# Fitting a minibinder to a fungal SWIM-type domain

The target is a SWIM-type domain-containing protein from the Agaricomycetes, a class of fungi, and its sequence here may cover just one domain. The binding site combines helical residues, some near the start of the chain and some much later, with several stretches of loop.

Target sequence: MTDDFLQKLRHIFPDTLIIAALDLVDRERVIKLQSSWGRTFFEVLGSTGSYTVHPLLPSATPVYCNCPSFTVSVLLSEDLLMCKHVLAVHVAQRLERCSERKIALEDLPSVVARQSNIFLAA

Starting binder, 63 residues: QSRFFKFFERLLKIALKRRGGRLDEDIIDDVVDIFLELFGFDDEEAYEDIKKFFLNYLKKLKQ

Predicted starting complex, target first:
């Protein structure tokens, strides 16, 4: 990670968010999920569960995470462009630091249940 | 009308707020560069289009 890249990020993101996102990448918490039936998406492992991240959507809001910080700070207050999980996915992809995992059809129910998508209020 | 116009507007507003309401051209170039790097876009037309959008938006903020 170059100092030039970090200085560019600081134009948009608070230092605390950048540090948190880099920590997730360094600790290999960003998982790229591949399925034979659908699009690729990402899982970011947190302390209390995992979060689903879509780093590029064909919509007016081109990023999504189901974490509470995304809802409150990105969608509602609009104080942040991305939560730490979205930023971590983008950074991990650029650095080629994603762990890749293929999802078998039989594993889909456990993957969905593990994601905080069902437990957004937690 | 473009799905990205609102996202680019938010990006620019956030960068303006962090810089005290003024962006020189070097900072604008850095903001465009980091956006393209994060999303993996390497199209030079995208760079020029986004930069043109930012510059036009900043002109509209003048009285």
């Amino acid at each position: 990670m170059t100092d030039d890249f970090l200085q560019k990020l600081r134009h948009i993101f608070p230092d605390t968010l950048i540090i948190a996102a880099l920590d997730l990448v360094d600790r290999e918490r960003v998982i790229k999920l591949q399925s034979s039936w659908g699009r690729t998406f990402f899982e970011v492992l947190g302390s209390t569960g995992s979060y689903t991240v879509h780093p590029l959507l064909p919509s007016a809001t081109p990023v999504y995470c189901n974490c509470p910080s995304f809802t409150v700070s990105v969608l509602l207050s609009e104080d942040l462009l991305m939560c730490k999980h979205v930023l971590a996915v983008h950074v991990a992809q650029r650095l080629e630091r994603c762990s890749e995992r293929k999802i078998a059809l039989e594993d889909l129910p456990s993957v969905v249940a593990r994601q905080s998508n069902i437990f957004l209020a937690a | 009308q473009s799905r990205f116009f609102k996202f680019f507007e938010r990006l620019l507003k956030i960068a303006l707020k962090r810089r005290g309401g003024r962006l020189d051209e070097d900072i604008i170039d850095d903001v465009v560069d980091i956006f393209l790097e994060l999303f993996g876009f390497d199209d030079e037309e995208a760079y020029e289009d986004i930069k043109k959008f930012f510059l036009n938006y900043l002109k509209k903020l003048k009285q």

The binder meets the site mainly through its first two helices. Every structure and binding outcome here comes from prediction, and none has been measured. Each design makes one change to the best design so far and is compared with it.

## Helix 3 and the ends of helix 1

We begin with K to R at position 52, in helix 3, where the lysine has no steady contact with the target. Here's what the change does to this binder: it leaves predicted affinity about the same. Arginine makes no lasting contact either, and the starting design stays.

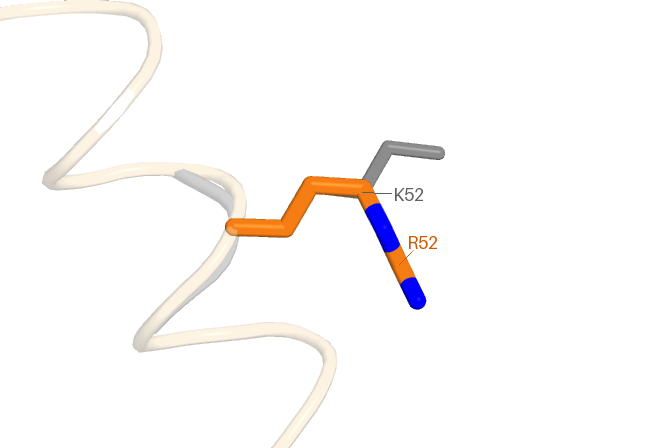
K to R at position 52, with no target residue near enough to draw; close-ups show the old side chain in gray, the new one in orange and target residues in blue. Throughout, dashed lines are the polar contacts of just the one model drawn; the text goes by what most predictions agree on, which may be fewer bonds.

R to E at position 3 reverses the charge of a helix 1 residue that rests against the target's P58. The E3 variant is predicted to bind worse. Glutamate leaves P58 for the target's S59 and A60, hydrogen bonding to the A60 backbone. That bond apparently does not make up for losing arginine's reach or charge, so R3 stays.

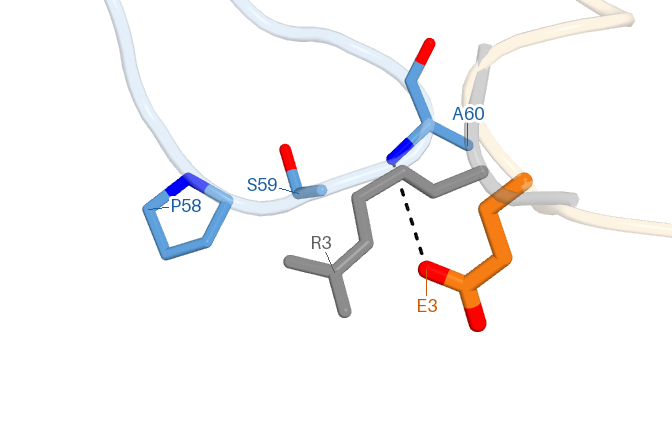
R to E at position 3, with the target's P58, S59 and A60.

At the helix's other end comes R to N at position 18. The arginine touches the target's I12 and hydrogen bonds to the backbone of its R10 and F13. The change is unfavorable for predicted binding. Asparagine bonds to the target's H11 backbone instead, and is probably too short to bridge the same groups. R18 stays.

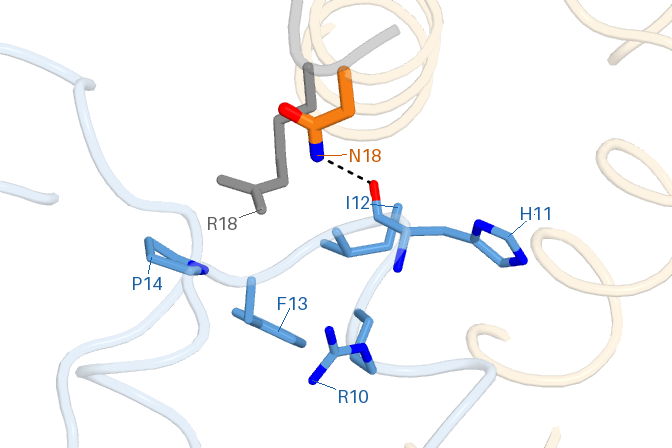
R to N at position 18, with target residues R10 through P14.

## Facing the target's K8

D to Y at position 33 replaces a helix 2 aspartate that forms a salt bridge with the target's K8. In the model, this raises affinity. Tyrosine still lies against K8, while the binder's D30 now supplies a salt bridge to it. The ring may offer lysine's long hydrocarbon stem a better surface. This becomes the best design so far.

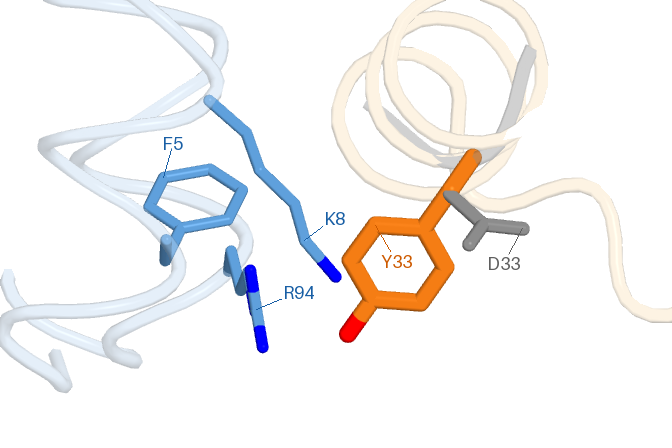
D to Y at position 33, with the target's F5, K8 and R94.

## Between the target's P62 and L81

F to H at position 7 alters a helix 1 ring that sits against the target's P62 and L81. The H7 variant is expected to bind far worse. Histidine holds no steady contact, and the binder's F4 also loses the target's L56 and P62. A smaller, more polar ring seems poorly suited to this nonpolar patch, so F7 stays.

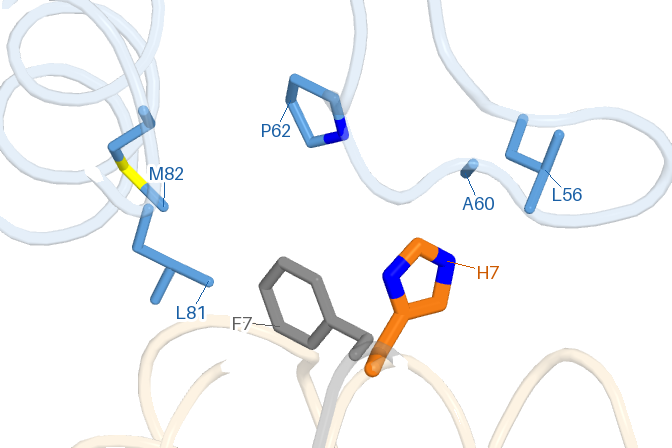
F to H at position 7, with target residues including P62 and L81.

F to Y at position 7 adds a hydroxyl to that same ring between P62 and L81. This is roughly neutral for predicted binding. Tyrosine keeps both partners and hydrogen bonds to the target's L81 backbone. The six-membered ring likely does the work, with the bond bringing no clear gain. F7 is kept.

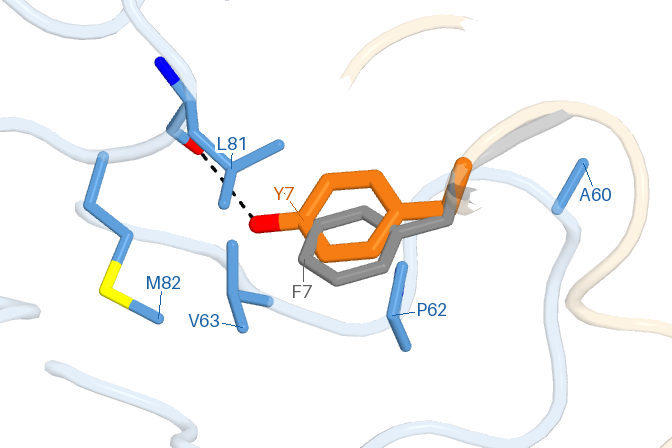
F to Y at position 7, with target residues including P62, V63 and L81.

## Around the target's H11 and I12

I to Q at position 27 puts a polar side chain where helix 2 leans on the target's H11. The effect on modelled affinity is little or none. Glutamine touches H11 too, suggesting this contact need not be hydrophobic. I27 stays.

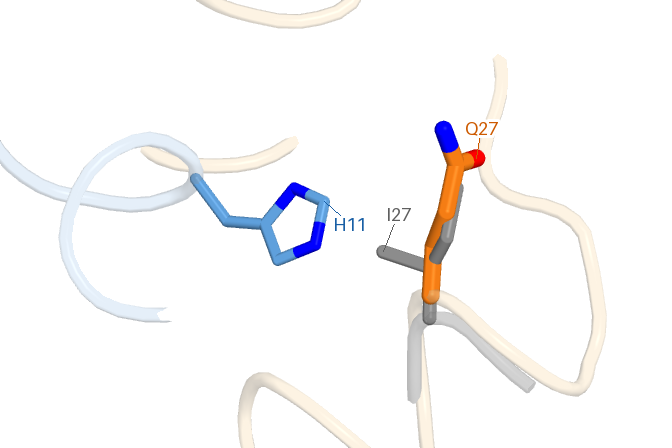
I to Q at position 27, with the target's H11.

D to E at position 30 lengthens an acid that touches the target's K8 and H11, with a salt bridge to the first and a hydrogen bond to the second. The E30 variant is predicted to bind about as well. It still touches K8 and bonds to H11, but loses the salt bridge, which may therefore be dispensable. D30 stays.

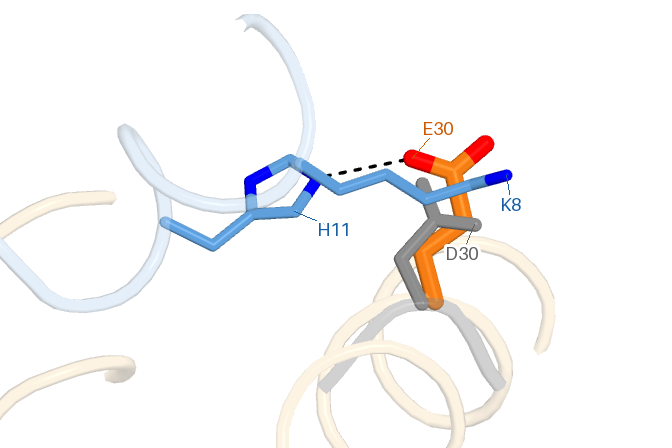
D to E at position 30, with the target's K8 and H11.

L to A at position 11 trims a helix 1 side chain that meets the target's I12 and L81. The change is computed to be unfavorable for binding. Alanine reaches only L81, and the binder's R18 loses its bond to the target's F13 backbone. A methyl group probably leaves this hydrophobic space underfilled, so L11 stays.

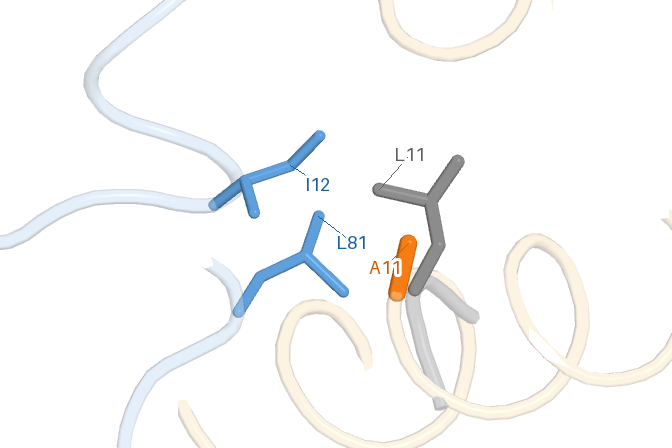
L to A at position 11, with the target's I12 and L81.

R to H at position 19 swaps a helix 1 arginine that only grazes the target's H11. Here's what that does: it raises predicted affinity. The new histidine hydrogen bonds to H11, plausibly because its compact ring holds a polar atom in place better than a flexible arginine can. This is now the best design so far.

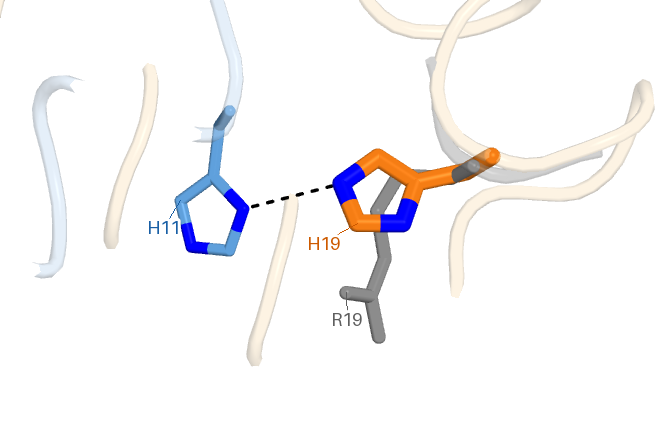
R to H at position 19, with the target's H11.

## The hydrophobic middle of the interface

L to F at position 38 enlarges a helix 2 residue nestled among the target's F5, L9, F13, L87 and H90, with backbone hydrogen bonds to H90 and R94. The F38 variant binds worse in the prediction. The ring keeps those neighbors and reaches the target's M82, but the backbone bond to R94 goes, and the binder's F39 loses M82. Crowding is a likely cause, and L38 stays.

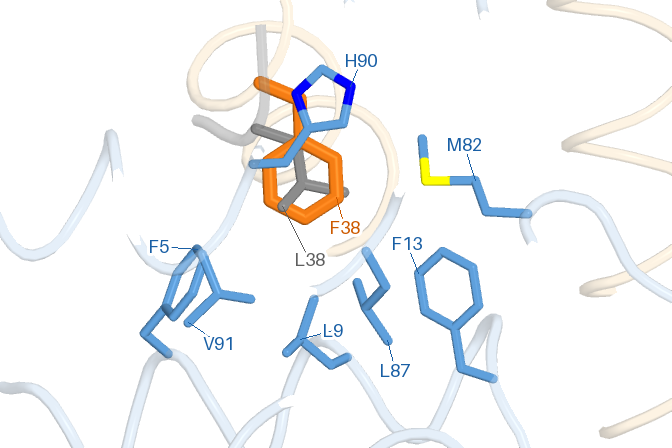
L to F at position 38, with target residues including F5, L9, M82, L87 and H90.

I to F at position 14 puts a ring where helix 1 touches the target's I12, L80 and L81. This is unfavorable for modelled binding. Phenylalanine keeps L80 and L81 but trades I12 for the target's D79. The ring may be too bulky for the space, ending up beside an acid that suits it poorly. I14 stays.

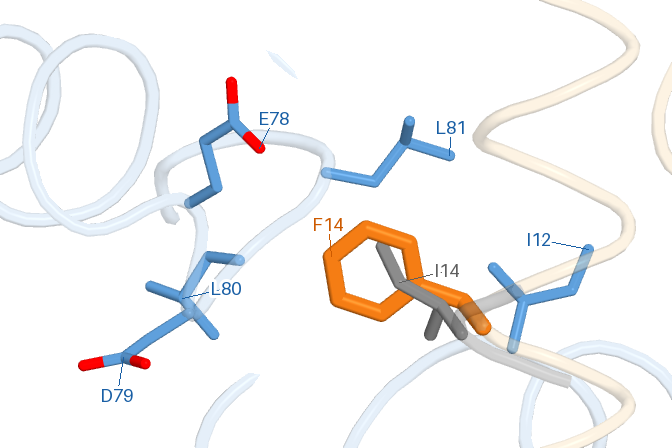
I to F at position 14, with the target's I12 and E78 through L81.

V to L at position 31 extends a helix 2 side chain that touches the target's H11. The change lifts predicted affinity. Leucine has the same partner, while the binder's Y33 gains the target's F5 and L38 loses the target's F13. A snugger fit is possible, though the contacts don't settle it. This becomes the best design so far.

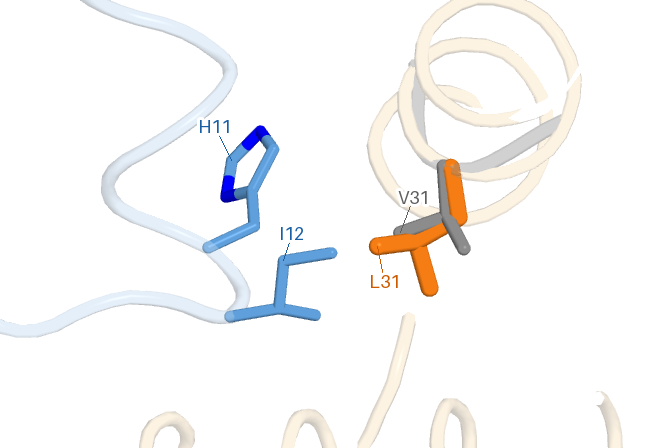
V to L at position 31, with the target's H11 and I12.

I to L at position 14 reshapes the side chain against the target's I12, L80 and L81 without enlarging it. The L14 variant is expected to bind about as well. Leucine keeps L80 and L81 and gives up I12. Phenylalanine lost I12 too, so size probably matters more here than that contact. I14 is kept.

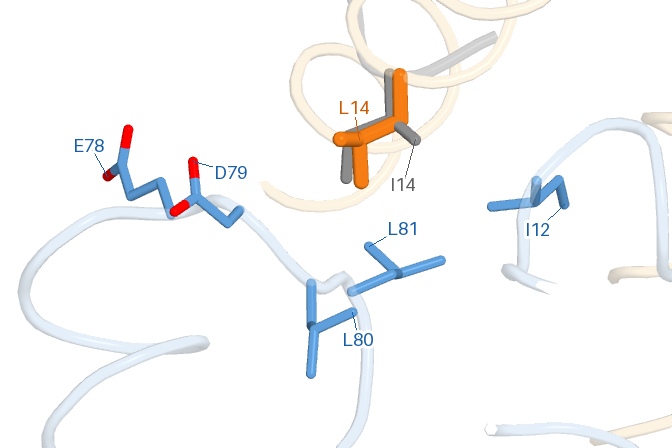
I to L at position 14, with the target's I12 and E78 through L81.

L to F at position 11 brings a ring to the leucine's place against the target's I12 and L81. This is strongly unfavorable for predicted binding. Phenylalanine touches both, but elsewhere the binder's F4, I14 and L38 lose the target's L56, L80 and F5, respectively. The extra bulk may push the binder out of position. L11 stays.

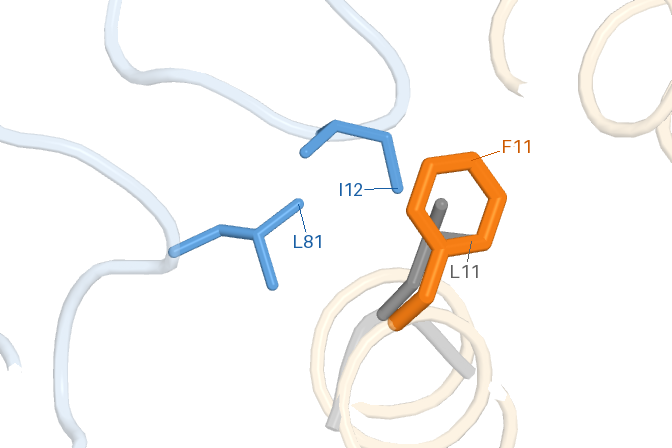
L to F at position 11, with the target's I12 and L81.

## Along helix 2 and back to helix 1

D to E at position 30 returns, now with H19 and L31 in the binder. The aspartate still has its salt bridge to the target's K8 and its hydrogen bond to H11. Here's the effect: computed affinity is essentially unchanged. Glutamate again keeps the hydrogen bond and drops the salt bridge, suggesting either acid will serve. D30 stays.

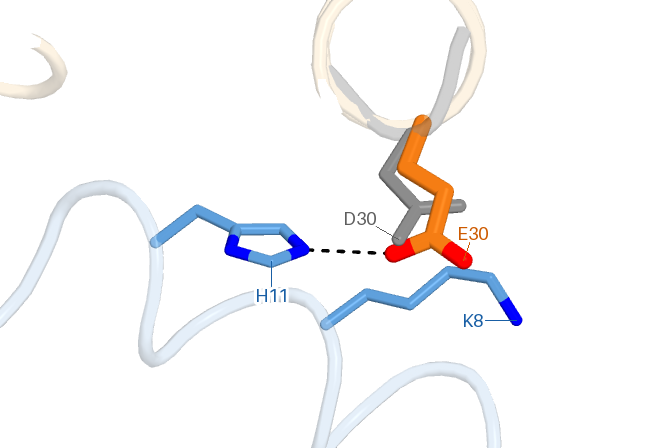
D to E at position 30, again with the target's K8 and H11.

L to V at position 38 shortens the residue that touches the target's F5, L9, L87 and H90 and bonds through its backbone to H90 and R94. The V38 variant is predicted to bind worse. Only the F5 contact survives. Valine seems too short for a pocket where phenylalanine seemed too large, so L38 stays.

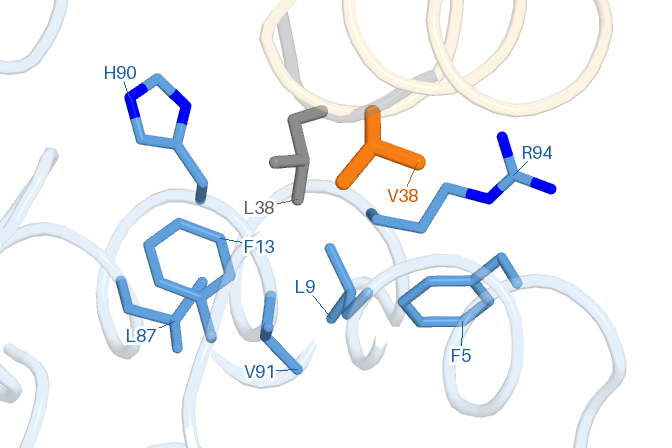
L to V at position 38, with target residues including F5, L9, L87 and H90.

F to I at position 7 replaces the ring against the target's P62 and L81 with a branched hydrocarbon. This is highly unfavorable for modelled binding. Isoleucine touches both residues, but the binder's I34 and L38 lose the target's F5, and L38 also loses L9. A broad, flat ring may be needed to seat the whole binder, so F7 stays.

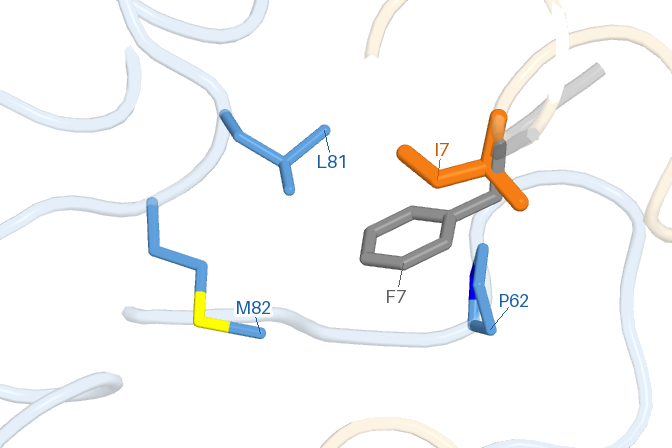
F to I at position 7, with the target's P62, L81 and M82.

## The whole interface

The best design overall carries D to Y at position 33, R to H at position 19 and V to L at position 31. It is predicted to bind far better than the start, with a confidently modelled interface.

Final binder: QSRFFKFFERLLKIALKRHGGRLDEDIIDDLVYIFLELFGFDDEEAYEDIKKFFLNYLKKLKQ

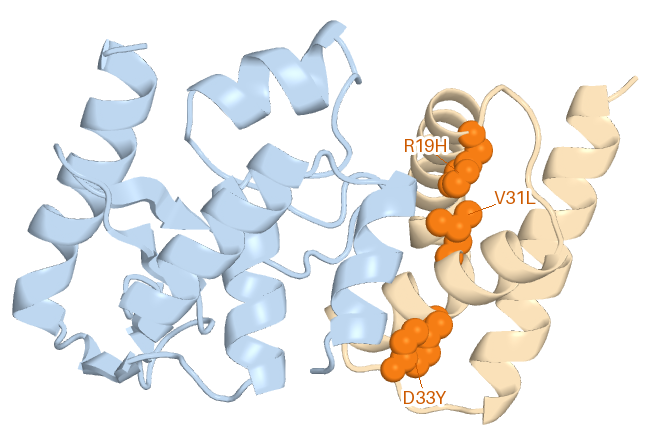
The final complex, with the target in pale blue, the binder in pale orange and the changed side chains as orange spheres.

The predictions favor a closely fitted hydrophobic core. Binder position 7 wants F or Y against the target's P62 and L81. Position 11 wants leucine between the target's I12 and L81, with I or L nearby at 14. Position 38 wants leucine in the pocket lined by the target's F5, L9, L87 and H90. The binder's F4, I34 and F39 add nonpolar contacts, though their roles are untested.

Around that core, the models favor keeping arginine at binder positions 3 and 18, placing H19 and L31 beside the target's H11, and laying Y33 against its F5 and K8. Positions 27, 30 and 52 tolerate the changes tried. The predictions argue against aromatic bulk at 11, 14 or 38, smaller side chains at 11 or 38, histidine or isoleucine at 7, glutamate at 3 and asparagine at 18.